# Shaping an antibody against a Burkholderiales monooxygenase

The starting design is an antibody Fv that rests two heavy-chain loops, CDR-H1 and CDR-H2, against an antibiotic biosynthesis monooxygenase from Burkholderiales. Every structure and binding effect described here is computed, not measured.

Target, possibly a single domain: MPNASASDPAAPVFRVDKFVVPAEALPEVIAQIKRVHTILEKVPGCLRRRVLSQTGGAGEFNVINYIEWASADAIAAAVQLVQQQFEHEGFDPAAFMKQLGVRADMGFYSEV

Starting design: VH: EVQLVESGGGLVQPGGSLRLSCAASGFEVILFQMHWVRQAPGKGLEWVGWIDVYDFSKDYADSVKGRFTISADTSKNTAYLQMNSLRAEDTAVYYCARLLGALNYWGQGTLVTVSS VL: DIQMTQSPSSLSASVGDRVTITCRASQDIDNKLAWYQQKPGKAPKLLIYSASSLQSGVPSRFSGSGSGTDFTLTISSLQPEDFATYYCQQGYSSTYTFGQGTKVEIK

The predicted pose of the binder on its target:
Amino acid sequence: MPNASASDPAAPVFRVDKFVVPAEALPEVIAQIKRVHTILEKVPGCLRRRVLSQTGGAGEFNVINYIEWASADAIAAAVQLVQQQFEHEGFDPAAFMKQLGVRADMGFYSEV
Amino acid sequence: EVQLVESGGGLVQPGGSLRLSCAASGFEVILFQMHWVRQAPGKGLEWVGWIDVYDFSKDYADSVKGRFTISADTSKNTAYLQMNSLRAEDTAVYYCARLLGALNYWGQGTLVTVSS
Amino acid sequence: DIQMTQSPSSLSASVGDRVTITCRASQDIDNKLAWYQQKPGKAPKLLIYSASSLQSGVPSRFSGSGSGTDFTLTISSLQPEDFATYYCQQGYSSTYTFGQGTKVEIK
């Protein structure tokens, strides 16, 4: 029963990206995440966007990017928009994280 | 039911090109990393590369970097491996696999033979 | 790249034996290790992920242990269907390297 269908294109999907960001890189990483959120504000199926900073606890992740999607179908259109913007800017997300020493744990989740 | 079906393998001369396809069903490829793994005849498994369509990230084994490109088409729910400048050592069965924690579903593989 | 070294390269055992295969990483990989089984002519099958978590549908005679650099796959009572080659794979770095494999033959 708890195996909600992550493959169901009509089911809500939650994206949670957890980062370990070196202190000197925090402003640049947070600003980059917020630039993507500005693009996503215009996407009908992107229901909620949050950038979170760690304020307590023993966990190692100090920054979270949190996005709620109406469905898997909604994600495909948004990905194309972000990809087009990144290509236009010459931005490589993997190179960006590697150069700044950022570690990431990224995934999709479904409500149970 | 989750299924992965590779296609596009065959015989090609050194220096040639092939494009492999990995058709997925039972899940959406945009929600997972999709991996390619190869196995030369009589040899062990060699990781080739992966793509994450959601965040546009990819990585490749040094042995194929610059020659192979992984892509995906979400409208067809299919991942691709474009192989260029093929060499005899690229001869292998090529598998695609889906990552969730580890490579939890695999296709049956498609054979690529690079020979004069 | 993180090198993964398996030991032994091959072994022979009898049905009912306890079998142990080890995998050593060239650097600390936390618990980011998976074990796969591959039978001749077939695709690999995931057995263990995160070093010790049993994949759904895998018999409980399979278990994994270890963290850091040293990992072990154990088959508590070898069955005839366990004749196969076993691979470890690290998922700590973005390059997901495999061990060279361990062939298990049933006497």
């Amino acid at each position: 029963m708890p195996n909600a269908s992550a493959s169901d294109p009509a089911a809500p999907v939650f994206r949670v990206d957890k980062f370990v960001v070196p202190a000197e890189a925090l402003p640049e990483v947070i600003a980059q995440i917020k630039r993507v959120h500005t693009i996503l504000e215009k996407v009908p199926g992107c229901l909620r966007r949050r950038v979170l900073s760690q304020t307590g606890g023993a966990g190692e992740f100090n920054v979270i990017n949190y996005i709620e999607w109406a469905s898997a179908d909604a994600i495909a259109a948004a990905v194309q928009l972000v990809q087009q913007q990144f290509e236009h800017e010459g931005f490589d997300p993997a190179a960006f994280m590697k150069q700044l020493g950022v570690r990431a744990d990224m995934g999709f989740y479904s409500e149970v | 039911e989750v299924q992965l079906v590779e296609s596009g393998g065959g015989l090609v001369q050194p220096g040639g090109s092939l494009r492999l396809s990995c058709a997925a069903s039972g899940f959406e490829v945009i929600l997972f990393q999709m991996h390619w793994v190869r196995q030369a005849p009589g040899k062990g498994l060699e990781w080739v590369g992966w793509i994450d369509v959601y965040d546009f990230s990819k990585d490749y084994a040094d042995s194929v970097k610059g020659r192979f490109t992984i892509s995906a088409d979400t409208s067809k729910n299919t991942a691709y491996l474009q192989m260029n400048s093929l060499r005899a050592e690229d001869t292998a069965v090529y598998y695609c696999a889906r990552l969730l924690g580890a490579l939890n579903y695999w296709g049956q593989g498609t054979l690529v033979t690079v020979s004069s | 790249d993180i090198q993964m070294t398996q030991s032994p390269s091959s072994l022979s055992a009898s049905v009912g034996d306890r079998v142990t295969i080890t995998c050593r990483a060239s650097q600390d990989i936390d618990n980011k290790l998976a074990w796969y089984q591959q039978k001749p002519g077939k695709a690999p099958k995931l057995l263990i992920y995160s070093a010790s978590s049993l994949q759904s549908g895998v018999p409980s005679r399979f278990s994994g242990s270890g963290s850091g650099t040293d990992f072990t796959l154990t088959i508590s009572s070898l069955q005839p269907e366990d004749f196969a080659t076993y691979y470890c794979q690290q998922g700590y770095s973005s390059t997901y390297t495999f061990g060279q494999g361990t062939k298990v033959e049933i006497k």

H: and L: mark the antibody's heavy and light chains, each numbered sequentially, and unprefixed residues belong to the target.

In CDR-H1, H:Glu28 and H:Ile30 lie along a helical stretch from Ala72 to Val79, while H:Leu31 meets Phe108 on a strand. In CDR-H2, H:Tyr54 nestles among Arg15, Trp69, Ile75, Val79 and Phe108, hydrogen bonding to Trp69. H:Asp55 forms a salt bridge with Arg15, and H:Phe56 covers Val79, Val82, Gln83 and Phe86.

Each mutant is built on, and compared with, the best design so far: the template.

## H:Glu28Lys

Problem: What does reversing a charge in CDR-H1 do?

Solution: H:Glu28Lys is favored by the calculation and becomes the template. Lysine keeps glutamate's contact with Ala72 and adds a salt bridge to Asp73. Placing a positive charge beside this acidic residue probably explains the gain.

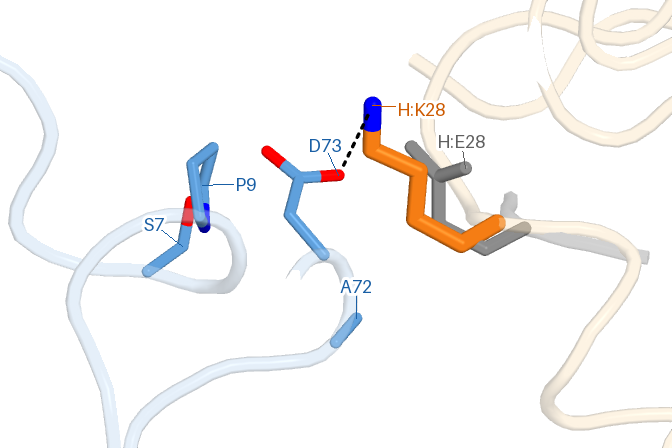
H:Glu28Lys near Ala72 and Asp73, with the old side chain gray, the new one orange and target residues blue. Dashes in these pictures mark polar contacts in a single prediction; the discussion ignores those that don't recur across predictions.

## H:Ile30Tyr + H:Asp55Ile + H:Phe56Asn

Problem: How do an aromatic ring in CDR-H1 and two CDR-H2 replacements fare together?

Solution: The combination is predicted to be harmless but no better, so the template stays. H:Tyr30 hydrogen bonds to the Ala72 backbone but gives up Val79. H:Ile55 leans on Met106, while H:Asn56 retains Gln83 and loses Val79 and Phe86. Neighboring residues also shed some packing, so gains and losses may cancel.

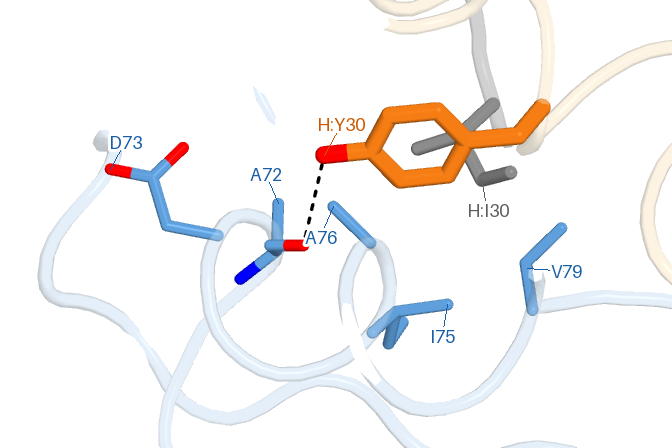
H:Ile30Tyr beside Ala72, Ile75, Ala76 and Val79.

## H:Phe56Ile

Problem: Does this CDR-H2 position need a ring?

Solution: H:Phe56Ile is neutral in silico and is not adopted. Isoleucine still meets Gln83 but no longer reaches Val79 or Phe86, suggesting that the ring's extra coverage contributes little here.

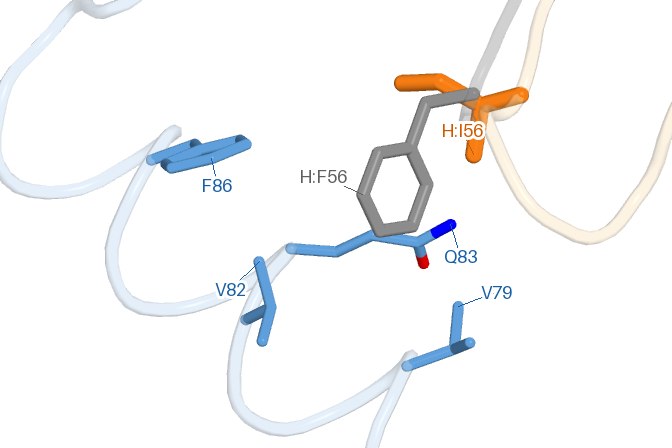
H:Phe56Ile facing Val79, Val82, Gln83 and Phe86.

## H:Gly26Asp + H:Leu31Met + H:Phe56Tyr

Problem: What comes of adding an acid, a flexible side chain and a hydroxyl?

Solution: This mutant underperforms in silico. H:Asp26, like the glycine before it, finds no stable partner. H:Met31 keeps Ala72 and Phe108 and extends to Val13, whereas H:Tyr56 loses Phe86. The cost cannot be assigned to any one replacement.

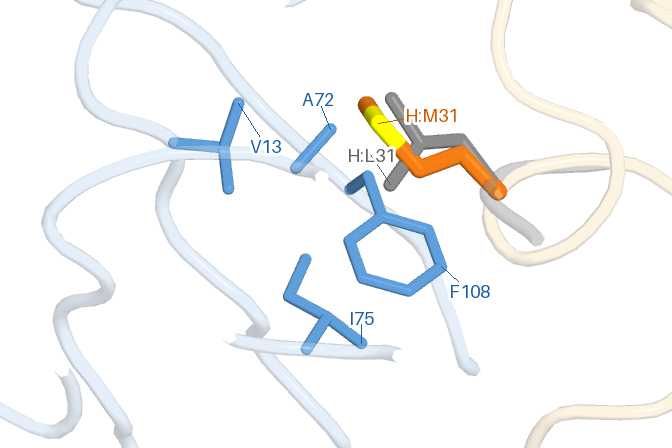
H:Leu31Met among Val13, Ala72, Ile75 and Phe108.

## H:Asp55Ala

Problem: What happens when CDR-H2 gives up this carboxylate?

Solution: H:Asp55Ala is predicted to be helpful and is carried forward. In the template's model, the aspartate no longer pairs with Arg15 and only grazes Met106. Alanine merely brushes both, but neighboring H:Tyr54 recovers its packing and hydrogen bond with Trp69. Removing an unpaired charge may let the tyrosine settle.

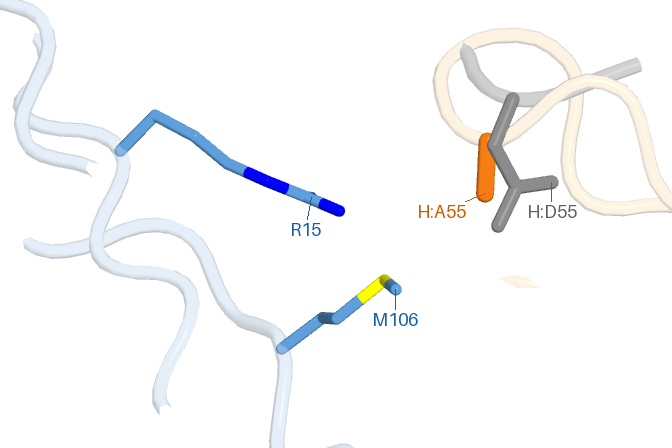
H:Asp55Ala near Arg15 and Met106.

## H:Ile30Lys + H:Leu31Gln + H:Phe56Tyr

Problem: Can three hydrophobic residues become more polar at once?

Solution: The calculation strongly disfavors this mutant and yields no reliable pose. The original residues cover a largely nonpolar surface that includes Ile75, Val79, Phe86 and Phe108. Burying polar groups there could be costly, though no replacement is tested separately.

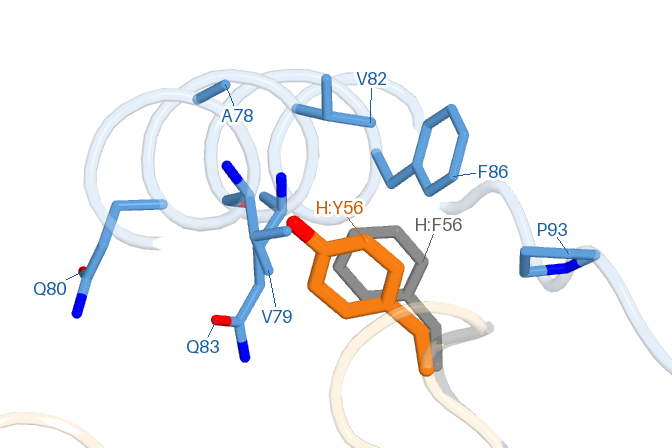
H:Phe56Tyr laid onto the template's pose, near Val79, Val82, Gln83 and Phe86.

## H:Tyr54Lys

Problem: Can lysine stand in for this CDR-H2 tyrosine?

Solution: H:Tyr54Lys is predicted to be very harmful, and the antibody can no longer be placed with confidence. Tyrosine supplies a broad ring between helix and strands, plus the hydrogen bond to Trp69. Lysine lacks that shape and would bring a positive charge near Arg15. This lone replacement marks the tyrosine as a likely anchor.

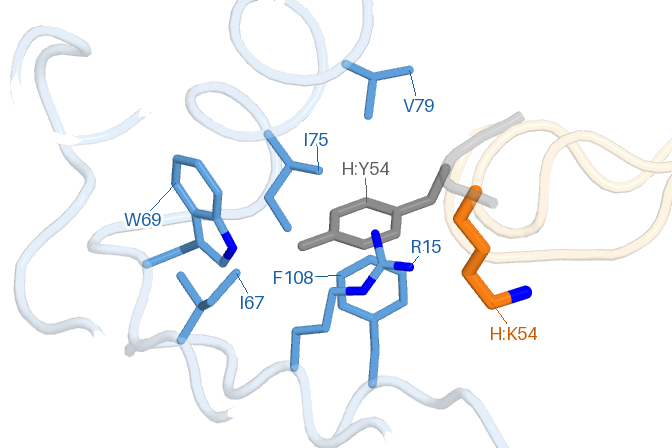
H:Tyr54Lys among Arg15, Trp69, Ile75, Val79 and Phe108.

## H:Ile30Trp + H:Leu31Ile + H:Phe56Ile

Problem: What follows from reshaping three side chains while keeping them hydrophobic?

Solution: The trio outperforms in silico and becomes the template. H:Trp30 gives up Val79 but keeps Ile75 and Ala76 and hydrogen bonds to the Ala72 backbone, presumably through its ring NH. H:Ile31 preserves the contacts with Ala72 and Phe108. H:Ile56 trades Val79 for Pro93 while retaining Val82, Gln83 and Phe86.

Elsewhere, framework residue H:Thr74 gains a hydrogen bond to Gln80, while H:Lys28 slips off Ala72 and H:Tyr54 off Val79. The new polar bonds may help, but the credit belongs to the combination.

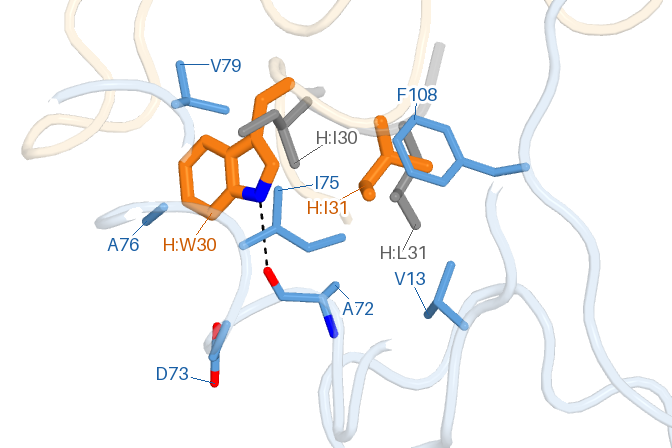
H:Ile30Trp + H:Leu31Ile beside Ala72, Ile75, Ala76 and Phe108.

## H:Ala55Thr

Problem: How does a slightly larger, branched residue fare here in CDR-H2?

Solution: H:Ala55Thr is disfavored by the calculation. Threonine presses on Met106, which alanine only skims, and H:Trp30 gains packing with Ala72, but H:Ile56 loses Pro93. These changes do not clearly explain the decline.

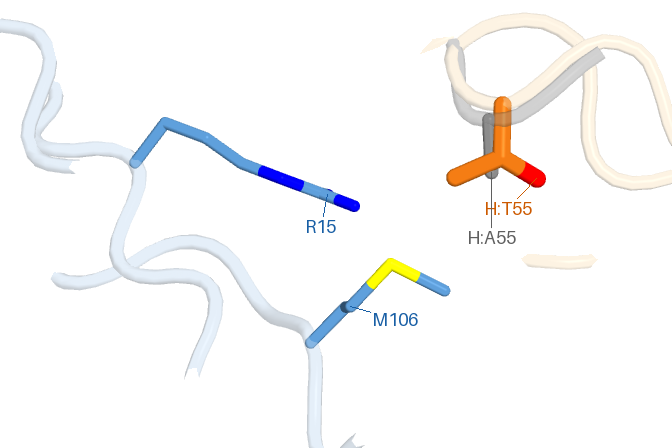
H:Ala55Thr next to Arg15 and Met106.

## H:Gly26Thr

Problem: Does a side chain at the start of CDR-H1 matter?

Solution: The calculation is indifferent to H:Gly26Thr, and the template stands. Both residues make only glancing contact with Ser7 in a target loop. H:Ile56 again loses Pro93, this time without penalty, so that contact seems dispensable.

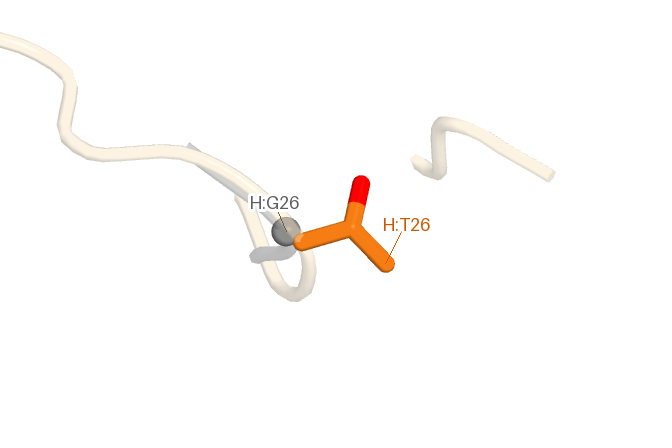
H:Gly26Thr, with no target residue close enough to be drawn.

## H:Ile31Tyr

Problem: What does a ring do at this CDR-H1 position?

Solution: H:Ile31Tyr underperforms badly in silico. Tyrosine keeps Phe108 and exchanges Ala72 for Val13, and the pose shifts. New packing appears, including H:Ser57 against Ala94, but the Asp73 salt bridge and the hydrogen bonds to Ala72 and Gln80 disappear. The ring appears too bulky to fit without displacing the antibody.

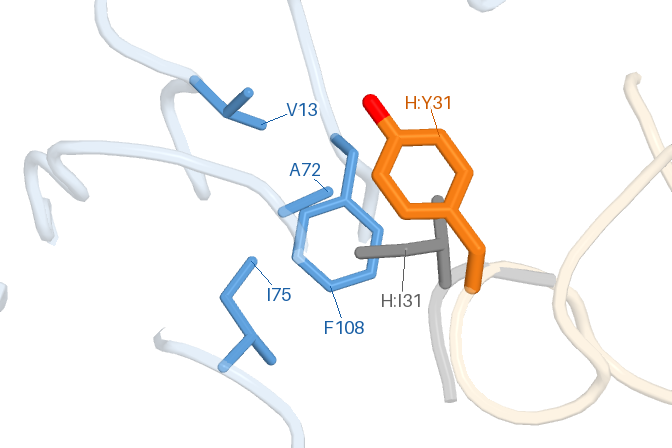
H:Ile31Tyr among Val13, Ala72, Ile75 and Phe108.

## H:Ile31Leu + H:Tyr54Leu + H:Ile56Asn

Problem: What is the effect of two leucines and an asparagine across the loops?

Solution: The set is predicted to be severely harmful, with no dependable pose. H:Leu31 and H:Asn56 have each been tolerated in earlier designs, so suspicion falls on H:Leu54. It is hydrophobic but offers neither tyrosine's flat face nor a hydroxyl for Trp69.

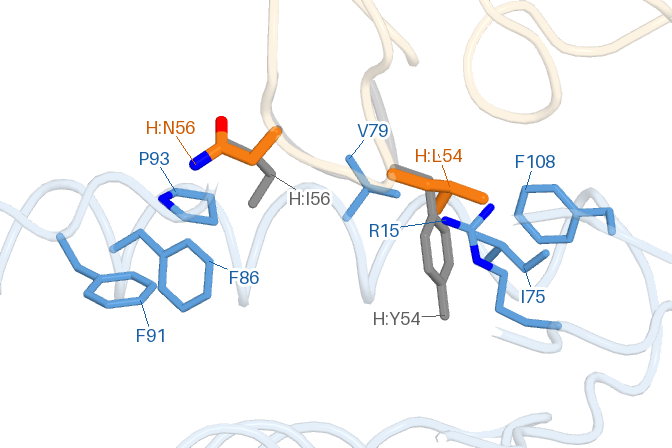
H:Tyr54Leu + H:Ile56Asn laid onto the template's pose, near Arg15, Ile75, Phe86 and Phe108.

## H:Val53His

Problem: How does histidine fare in place of this CDR-H2 valine?

Solution: The calculation disfavors H:Val53His. Valine hardly reaches Val79, whereas histidine packs against it and forms hydrogen bonds with Gln83. However, H:Tyr54 loses its bond to Trp69, and H:Ile31 leaves Ala72. The new contacts seem to come at the expense of more valuable ones.

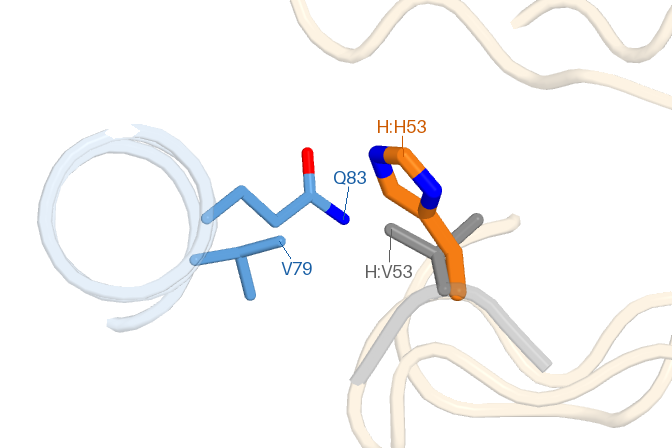
H:Val53His beside Val79 and Gln83.

## H:Ile31Val + H:Tyr54Ala + H:Ile56Leu

Problem: What happens when two side chains shrink and a third changes its branching?

Solution: This mutant underperforms by a wide margin in silico. H:Val31 and H:Leu56 keep most of their predecessors' contacts, but H:Ala54 retains only Phe108. The pose shifts: H:Asp52 pairs with Arg15, the bonds to Asp73 and Gln80 break, and H:Lys65 approaches the like-charged Lys98. The missing ring is the likeliest cause.

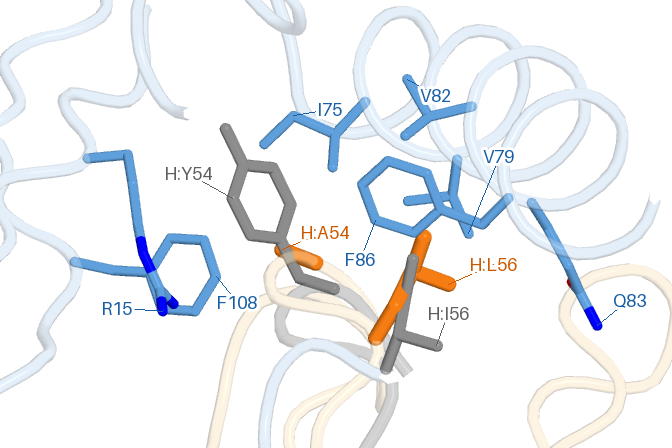
H:Ile56Leu + H:Tyr54Ala near Arg15, Ile75, Gln83, Phe86 and Phe108.

## H:Ile31Leu + H:Ala55Gln + H:Asn104Asp

Problem: What results from one replacement in each heavy-chain CDR?

Solution: Together they are predicted to be harmful. H:Leu31 holds Phe108 but swaps Ala72 for Ile75, H:Gln55 rests on Met106, and position H:104 in CDR-H3 has no steady contact before or after. H:Lys28 loses its salt bridge to Asp73, which may contribute.

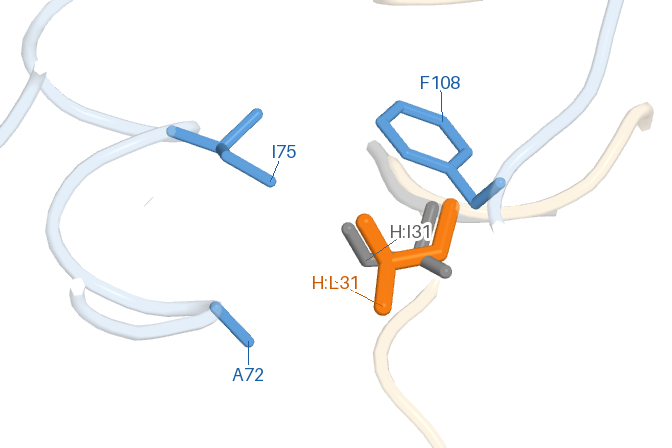
H:Ile31Leu beside Ala72, Ile75 and Phe108.

## H:Trp30Gln + H:Tyr54Pro + H:Ile56Thr

Problem: How does the design respond to proline and two polar residues?

Solution: It is heavily disfavored by the calculation, and no trustworthy pose emerges. The rings that lie against Ile75 are gone, and H:Thr56 offers less nonpolar surface to Val82 and Phe86. Proline may also distort CDR-H2, but these effects cannot be separated.

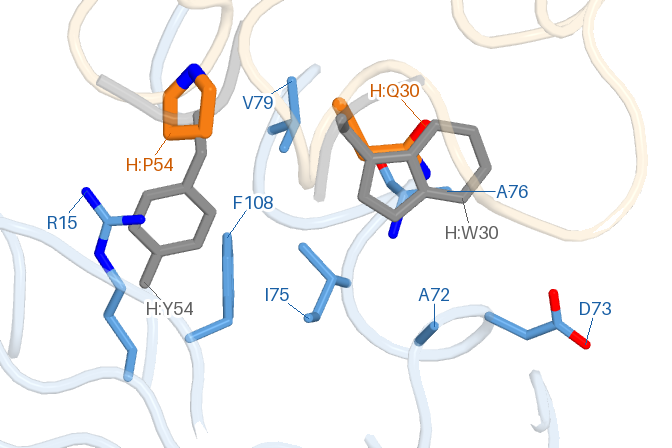
H:Tyr54Pro + H:Trp30Gln laid onto the template's pose, near Arg15, Ala72, Ile75 and Phe108.

## H:Val53Ile + H:Tyr54His + H:Ile56Arg

Problem: Can CDR-H2 take a larger aliphatic residue, a different ring and a positive charge?

Solution: The predicted harm is large, and the pose is again uncertain. Histidine is shorter and more polar than tyrosine and may not reach Trp69, while arginine would put a charge by Val82 and Phe86. Either could contribute.

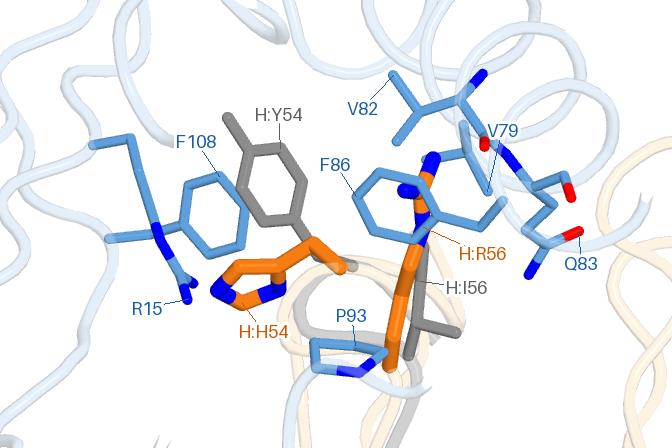
H:Tyr54His + H:Ile56Arg laid onto the template's pose, near Arg15, Val82, Phe86 and Phe108.

## The resulting design

The best design overall carries H:Glu28Lys + H:Ile30Trp + H:Leu31Ile + H:Asp55Ala + H:Phe56Ile, with the light chain unchanged. It far outperforms the start in silico, and its interface is modelled with confidence.

Final design: VH: EVQLVESGGGLVQPGGSLRLSCAASGFKVWIFQMHWVRQAPGKGLEWVGWIDVYAISKDYADSVKGRFTISADTSKNTAYLQMNSLRAEDTAVYYCARLLGALNYWGQGTLVTVSS VL: DIQMTQSPSSLSASVGDRVTITCRASQDIDNKLAWYQQKPGKAPKLLIYSASSLQSGVPSRFSGSGSGTDFTLTISSLQPEDFATYYCQQGYSSTYTFGQGTKVEIK

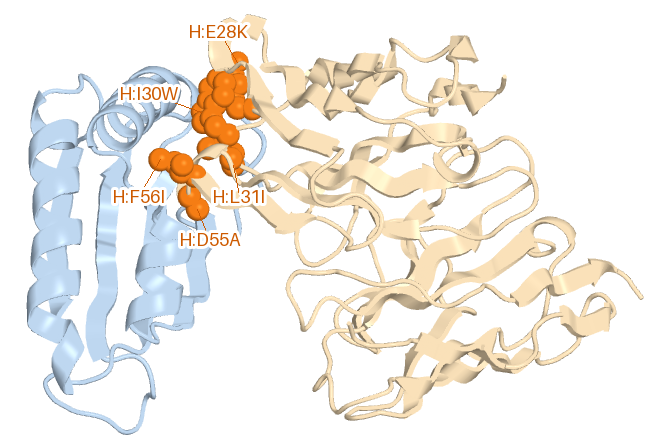
The final complex, with the target pale blue, the antibody pale orange and side chains that differ from the start as orange spheres.

## What this target wants

Above all, the predictions favor tyrosine at H:54, packed among Arg15, Trp69, Ile75 and Phe108 and hydrogen bonded to Trp69. Every mutant lacking it fares far worse, although only lysine is tested alone.

In CDR-H1, they favor a positive charge at H:28 for Asp73 and a compact hydrophobic residue at H:31 between Ala72 and Phe108. As part of a combination, tryptophan suits H:30, covering Ile75 and Ala76 while bonding to the Ala72 backbone. Position H:56 is more forgiving, with isoleucine serving against Val82, Gln83 and Phe86, and framework H:Thr74 adds a bond to Gln80. Alanine is the best-supported choice at H:55, though isoleucine is tolerated in one combination.

The calculations argue against tyrosine at H:31, histidine at H:53, threonine at H:55 and making several hydrophobic contact residues polar at once. Extra contacts tend not to pay when they disturb H:Tyr54 or break the salt bridge to Asp73.